Engineer: The target is the protein translation factor SUI1 homolog from Candidatus Lokiarchaeota archaeon.

Target sequence: MSICPKCSLPKELCVCGDIEQEESQIKIRVVKRKYGRVVTLIEGLETGVMKDIVNKLKTKCACGGTNKKDHLELQGDHRHVAKDFLIHTGYSEDKILVQ

Starting nanobody, numbered sequentially: QVQLVESGGGLVQAGGSLRLSCAASGRTDLIIGMGWFRQAPGKEREIVGAILILVNRAYYADSVRGRVTISRDYAQNTVYLQMNSLKPEDTAVYYCAAGRSVDLGSLYRPEGYAYWGQGTQVTVSS

Analyst: All structures and binding changes here are computed predictions, not laboratory measurements.

Engineer: Does mutating the binder's Asp29 to Ala, Asp103 to Thr and Leu104 to Ser strengthen its hold on the target?

Analyst: No, predicted binding gets weaker. Originally, Asp29 in CDR1 makes a backbone hydrogen bond to target Lys56, while in CDR3 Asp103 grazes target His88 and Leu104 rests against target Leu9. The variant cannot be placed reliably. Serine may forfeit a hydrophobic contact, but the three effects are inseparable.

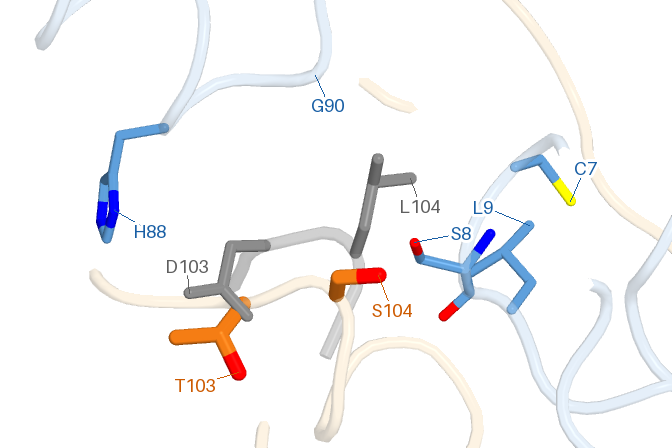
Leu104 to Ser and Asp103 to Thr overlaid on the earlier complex near target Leu9 and His88, with old side chains gray, new ones orange and target residues blue. Each close-up shows one of several predicted models, with close polar atoms joined by dashes; only those that persist from model to model count as bonds in the text.

Engineer: With Ile32 to Leu, Asn56 to Val and Tyr108 to Arg, does the binder bind less well than the starting design?

Analyst: No, it is predicted to bind better, and becomes the best design so far. The binder repositions, and its CDR1 residue 32 moves from target Lys56 to His88. In CDR2, Val56 replaces a hydrogen bond to target Glu46 with packing. Arg108 in CDR3 loses tyrosine's contacts with target Pro10 and Leu13.

Elsewhere, binder Arg57 and Val102 gain target Gly90, and binder Tyr74 gains target Val49, though binder Leu54 leaves target Phe85. The benefit may lie in this overall fit.

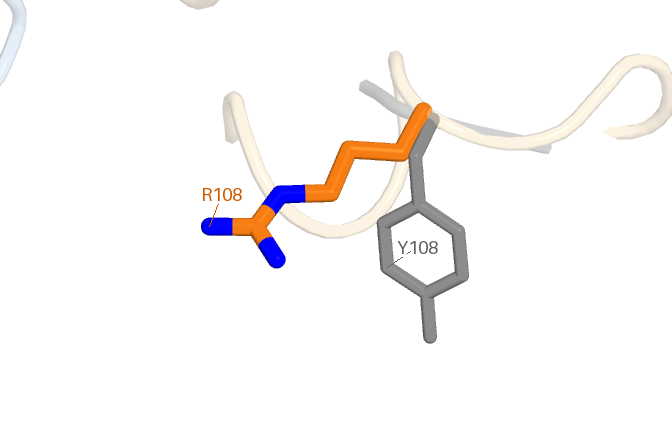
Tyr108 to Arg, with the old binder overlaid on the new complex and no target residue close enough to draw.

Engineer: I need a binder at least as good as the best design so far. Does Leu54 to Glu with Val56 to Tyr and Leu104 to Phe clear that bar?

Analyst: No, it is predicted to fall far short, with no dependable binding arrangement. Binder Leu54 in CDR2 had nestled against target Ile53, Lys56 and Thr89, with a backbone hydrogen bond to Tyr91. Burying a charge there is probably costly. The aromatic rings could also crowd target Glu46 and Ile19, which binder Val56 and Leu104 had touched.

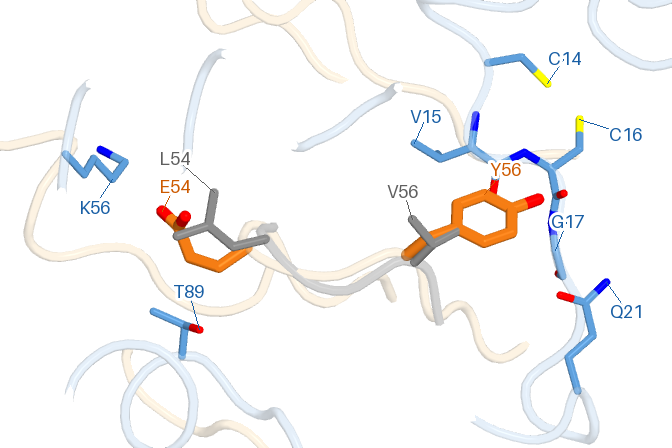
Leu54 to Glu and Val56 to Tyr overlaid on the earlier complex near target Val15, Lys56 and Thr89.

Engineer: Would Leu52 to Ala, Val55 to Ala and Gly105 to Glu likely compromise the binder's hold?

Analyst: Unlikely; the predicted hold stays about the same, and the mutations are not kept. In CDR2, Ala55 still meets target Gly90 and Tyr91, so a methyl group seems sufficient. Binder residue 52 swaps a faint contact with target Gly90 for one with Thr89, and residue 105 in CDR3 stays unengaged.

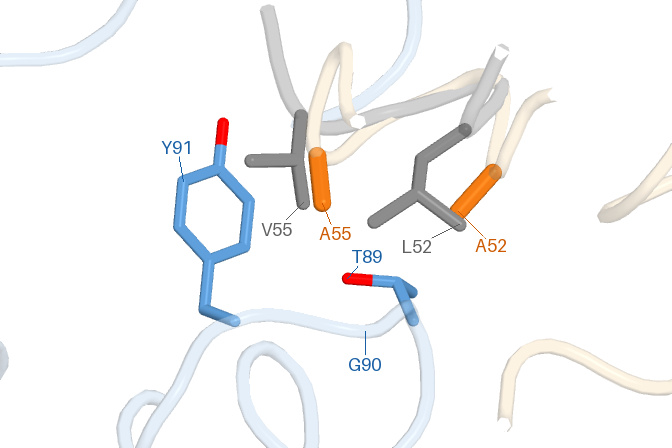
Val55 to Ala and Leu52 to Ala beside target Thr89, Gly90 and Tyr91.

Engineer: Are Leu32 to Gln, Ile53 to Val and Ala58 to Met predicted to strengthen or weaken binding?

Analyst: They are predicted to weaken it, leaving the binder's placement uncertain. In CDR2, Ile53 had only brushed target Val49, and Ala58 target Asp18 and Ile19. Binder Leu32 had a firmer contact with target His88, so polar glutamine is a plausible but unproven cause.

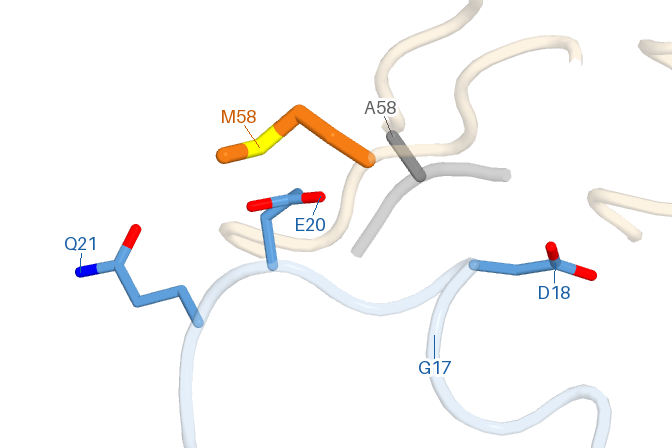
Ala58 to Met near target Gly17, Asp18, Glu20 and Gln21.

Engineer: Does Leu32 to Ile alone strengthen the binder's hold?

Analyst: No, predicted binding gets weaker. The restored isoleucine lies against target Thr89 instead of His88. Binder Val102 moves from target Gly90 to His88, and binder Val56 loses target Glu46. The two isomers are similarly hydrophobic, so shape probably matters: leucine branches farther from the backbone and may reach the histidine more easily.

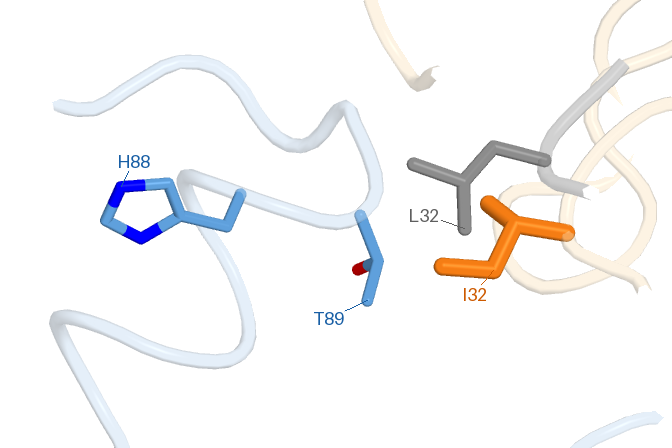
Leu32 to Ile beside target His88 and Thr89.

Engineer: Does the design with Leu32 to Ser, Val55 to Phe and Val56 to Leu bind less well than the best design so far?

Analyst: Yes, far less well in the prediction, with no credible placement. Serine is probably too short to replace binder Leu32 against target His88. Binder Val55 had sat against target Gly90 and Tyr91, and Val56 against target Glu46, so enlarging both may push CDR2 away.

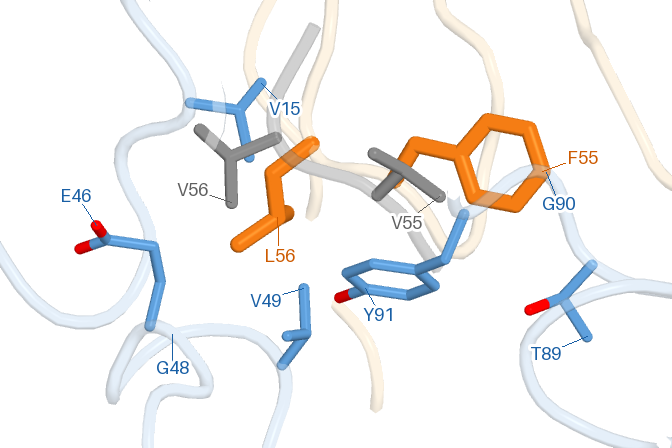
Val55 to Phe and Val56 to Leu overlaid on the earlier complex near target Glu46, Gly90 and Tyr91.

Engineer: Does Val56 to Tyr with Arg57 to Asn and Leu104 to Met at least match the best design so far?

Analyst: No, it is predicted to fall far short, and no reliable complex emerges. Binder Arg57 in CDR2 had a salt bridge to target Glu23 and a hydrogen bond to the Gly90 backbone; asparagine lacks its charge and reach. Tyr56 again adds bulk near target Glu46, and Met104 alters the contact with target Ile19. Any could contribute.

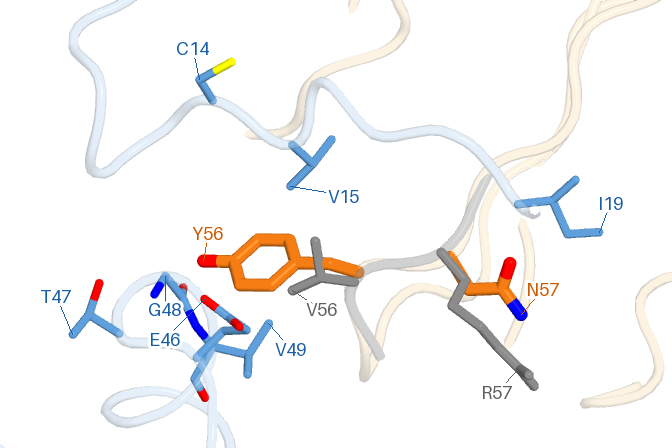
Arg57 to Asn and Val56 to Tyr overlaid on the earlier complex near target Ile19, Glu46 and Val49.

Engineer: Would Val55 to Leu, Val56 to Thr, Arg57 to Phe and Leu104 to Phe likely compromise the hold?

Analyst: Yes, severely, according to the prediction, which finds no trustworthy placement. Phenylalanine cannot reproduce binder Arg57's polar bonds to target Glu23 and Gly90. The other mutations add bulk at target Tyr91 and Ile19 and a hydroxyl near Glu46, so the cause remains open.

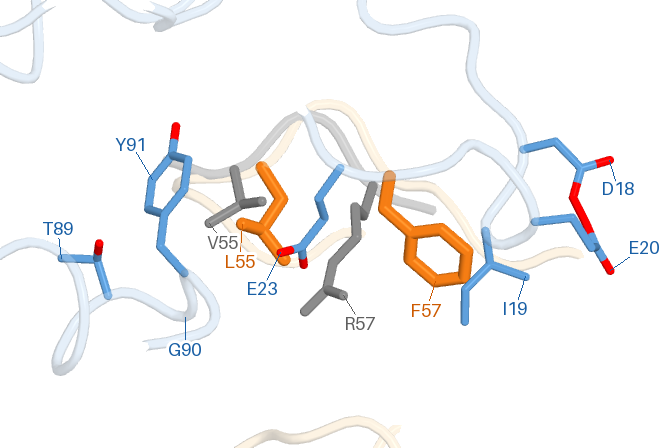
Val55 to Leu and Arg57 to Phe overlaid on the earlier complex near target Glu23, Gly90 and Tyr91.

Engineer: Is Leu52 to Met alone predicted to strengthen or weaken binding?

Analyst: It is predicted to weaken it. Leucine had skimmed target Gly90, methionine skims Thr89, and the binder settles differently. Such faint contacts do not explain the loss.

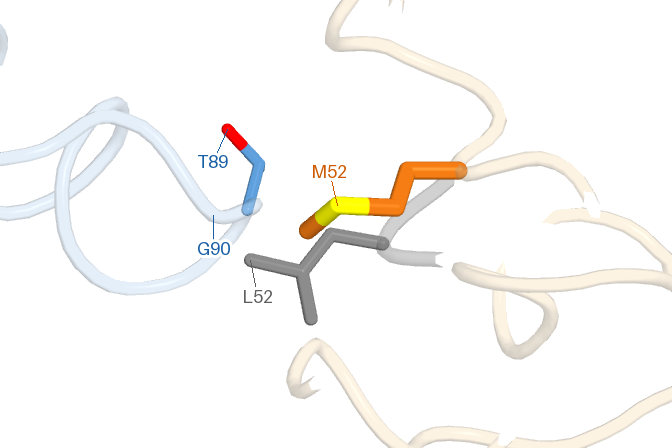
Leu52 to Met beside target Thr89 and Gly90.

Engineer: Do Leu30 to Ile, Arg57 to Lys and Gly105 to Leu strengthen the hold?

Analyst: No, predicted binding stays roughly where it was, and they are not carried forward. Binder residues 30 and 105 have no consistent target contact before or after. Lys57 keeps the hydrogen bond to target Gly90's backbone but loses Glu23, and binder Leu104 loses target Ile19. This suggests the salt bridge is dispensable.

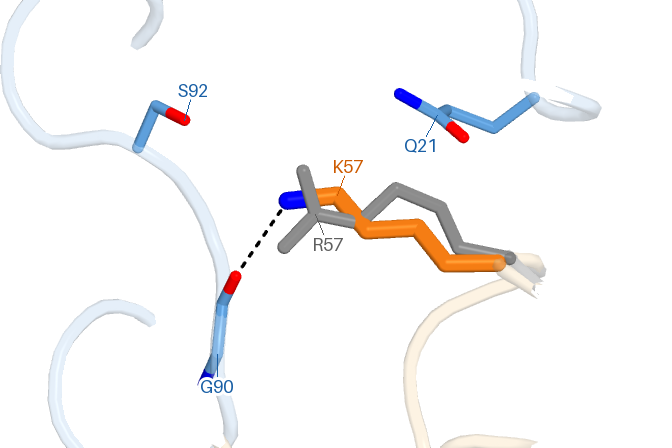
Arg57 to Lys near target Gln21, Gly90 and Ser92, with the old binder overlaid on the new complex.

Engineer: Does the Ile31 to Leu design bind less well than the best design so far?

Analyst: No, it is predicted to bind better and takes over as the best design so far. Neither side chain at this CDR1 position consistently touches the target. The binder shifts, losing its Arg65 salt bridge to target Asp18 and its Leu104 contact with target Ile19. The contacts do not explain the gain; a change in loop shape might.

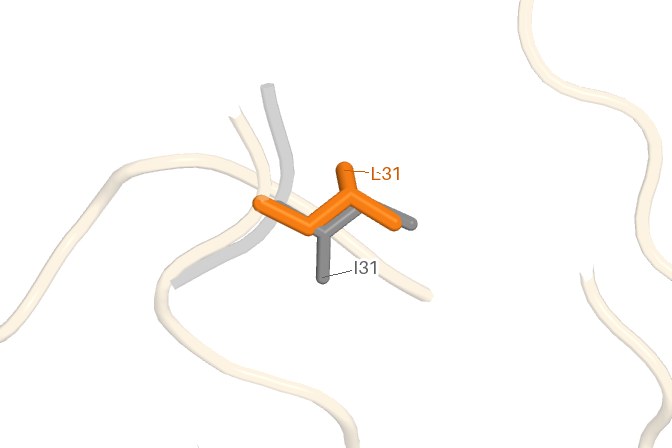
Ile31 to Leu, with the old binder overlaid on the new complex and no target residue close enough to draw.

Engineer: I need at least that level of binding. Does Leu52 to Met with Ala58 to Thr and Gly105 to Glu deliver it?

Analyst: No, it is predicted to fall short. As the binder moves, Met52 loses leucine's light touch on target Gly90, Thr58 begins to graze target Ile19 and Glu20, and Glu105 stays unengaged. Methionine was also unfavorable alone, so it may contribute here.

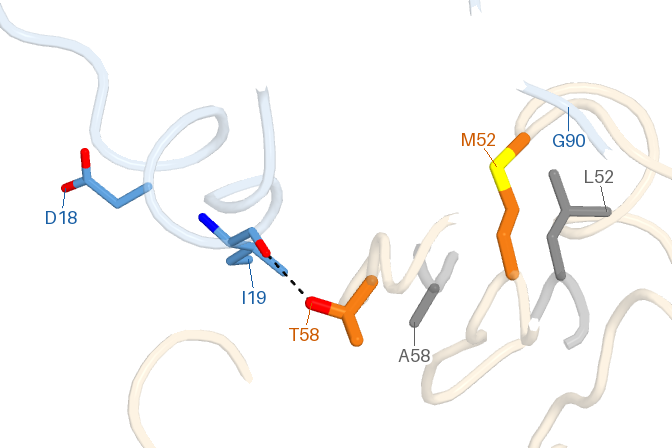
Ala58 to Thr and Leu52 to Met near target Asp18, Ile19 and Gly90.

Engineer: Would Leu52 to Met, Ile53 to Leu and Val55 to Ala likely compromise the hold?

Analyst: Unlikely; the predicted hold tightens, making this the best design so far. Binder Met52 now sits fully against target Gly90, Leu53 still brushes target Val49, and Ala55 retains target Gly90 and Tyr91. The binder reseats, gaining a hydrogen bond from its Arg57 to target Ser92 and contacts from its Tyr59 and Tyr60 to target Asp18 and Glu20. Its Arg72 loses a salt bridge to target Asp52.

Methionine's value seems to depend on its neighbors. Perhaps the smaller Ala55 makes room, though no design isolates that.

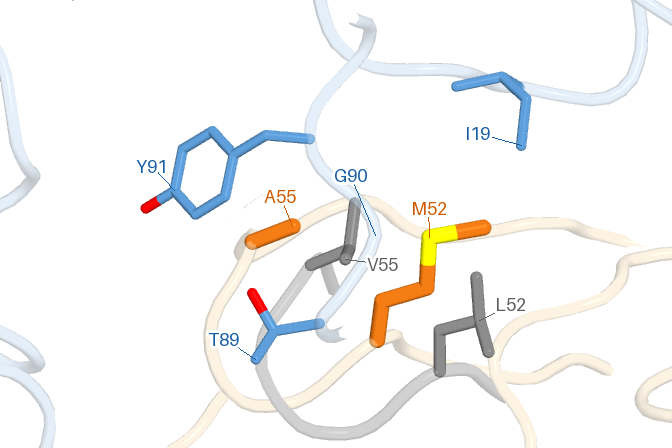
Val55 to Ala and Leu52 to Met near target Thr89, Gly90 and Tyr91.

Engineer: Are Leu53 to Arg, Leu54 to Arg and Val102 to Pro predicted to strengthen or weaken binding?

Analyst: They are predicted to weaken it greatly, with no convincing complex. Binder Leu53 had been near target Val49, Leu54 against target Lys56 and Thr89, and Val102 against target Thr89 and Gly90. Arginines bring positive charge toward that lysine, and proline may distort CDR3. Both designs with a charge at binder position 54 fare badly, suggesting its hydrophobic character matters.

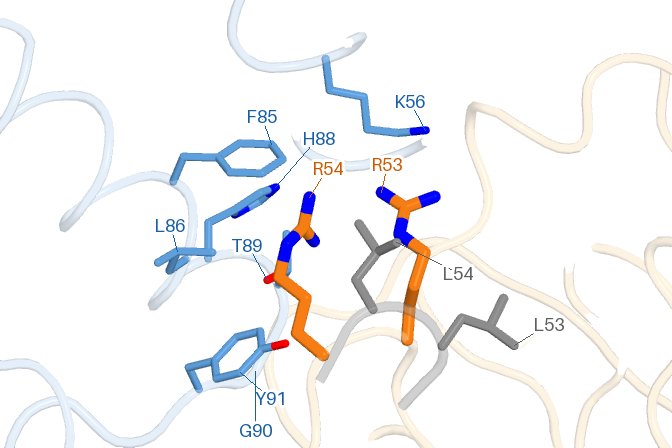
Leu54 to Arg and Leu53 to Arg overlaid on the earlier complex near target Lys56, Thr89 and Tyr91.

Engineer: Do Ala58 to Thr, Tyr59 to Ile, Leu104 to Ile and Gly105 to Glu strengthen the hold?

Analyst: Yes, predicted binding strengthens, and all four are kept. Binder residue 58 loses a backbone hydrogen bond with target Glu20, residue 59 loosens its contact with target Asp18, and both now just graze that aspartate. Ile104 gives up target Val15 and Ile19, and Glu105 remains unengaged. Binder Asp62 no longer lies near target Asp18, so relief of charge repulsion may outweigh these losses.

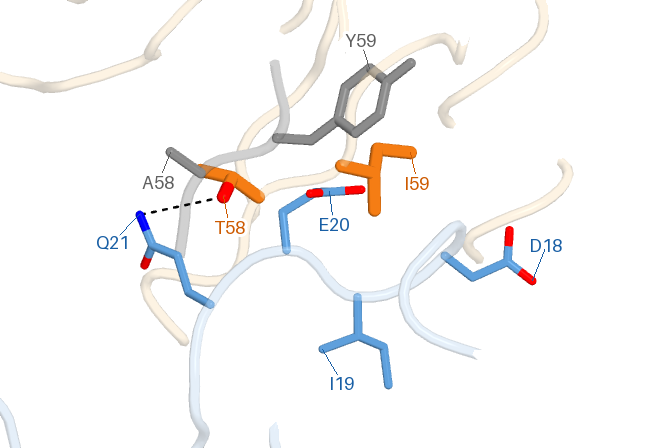
Ala58 to Thr and Tyr59 to Ile near target Asp18, Ile19 and Glu20.

Engineer: Which design is best overall?

Analyst: That last one. It is predicted to bind far better than the starting design, with moderate confidence in its interface.

Final sequence: QVQLVESGGGLVQAGGSLRLSCAASGRTDLLLGMGWFRQAPGKEREIVGAIMLLAVRTIYADSVRGRVTISRDYAQNTVYLQMNSLKPEDTAVYYCAAGRSVDIESLRRPEGYAYWGQGTQVTVSS

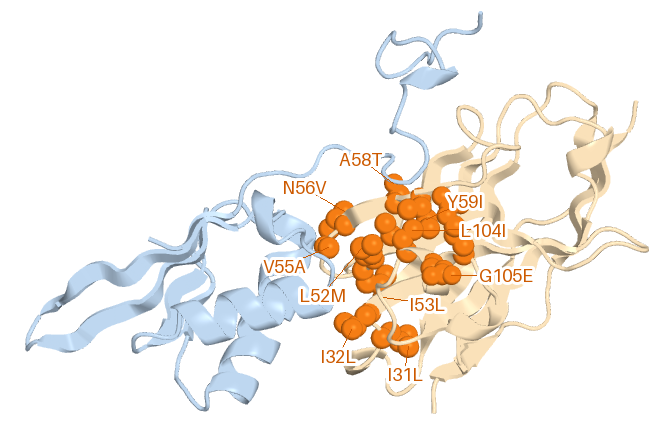
The final complex, with the target pale blue, the binder pale orange and side chains that differ from the start as orange spheres.

Engineer: What does this target want from a binder?

Analyst: The predictions favor a close, largely hydrophobic fit around target His88 to Tyr91, where a helix gives way to a loop. Binder Leu32 meets His88, Val102 covers Thr89 and Gly90, and Leu54 lies against Lys56 and Thr89 while bonding to Tyr91 through the backbone. Binder position 55 suits alanine or valine, and position 57 a long donor, arginine or lysine, for target Gly90's backbone.

Around these, binder Val56 meets target Glu46 and Val49, framework Tyr74 meets target Gly48 and Val49, and Asp29 makes a backbone hydrogen bond to target Lys56. Binder Met52 is favored only alongside Leu53 and Ala55, and Leu31 helps without a steady contact.

The predictions disfavor isoleucine at binder position 32 and, less certainly because the mutations come in groups, polar residues there, charge at 54 and added bulk at 55 or 56. Contacts with the target's stretch from Leu9 to Glu23 appear largely expendable.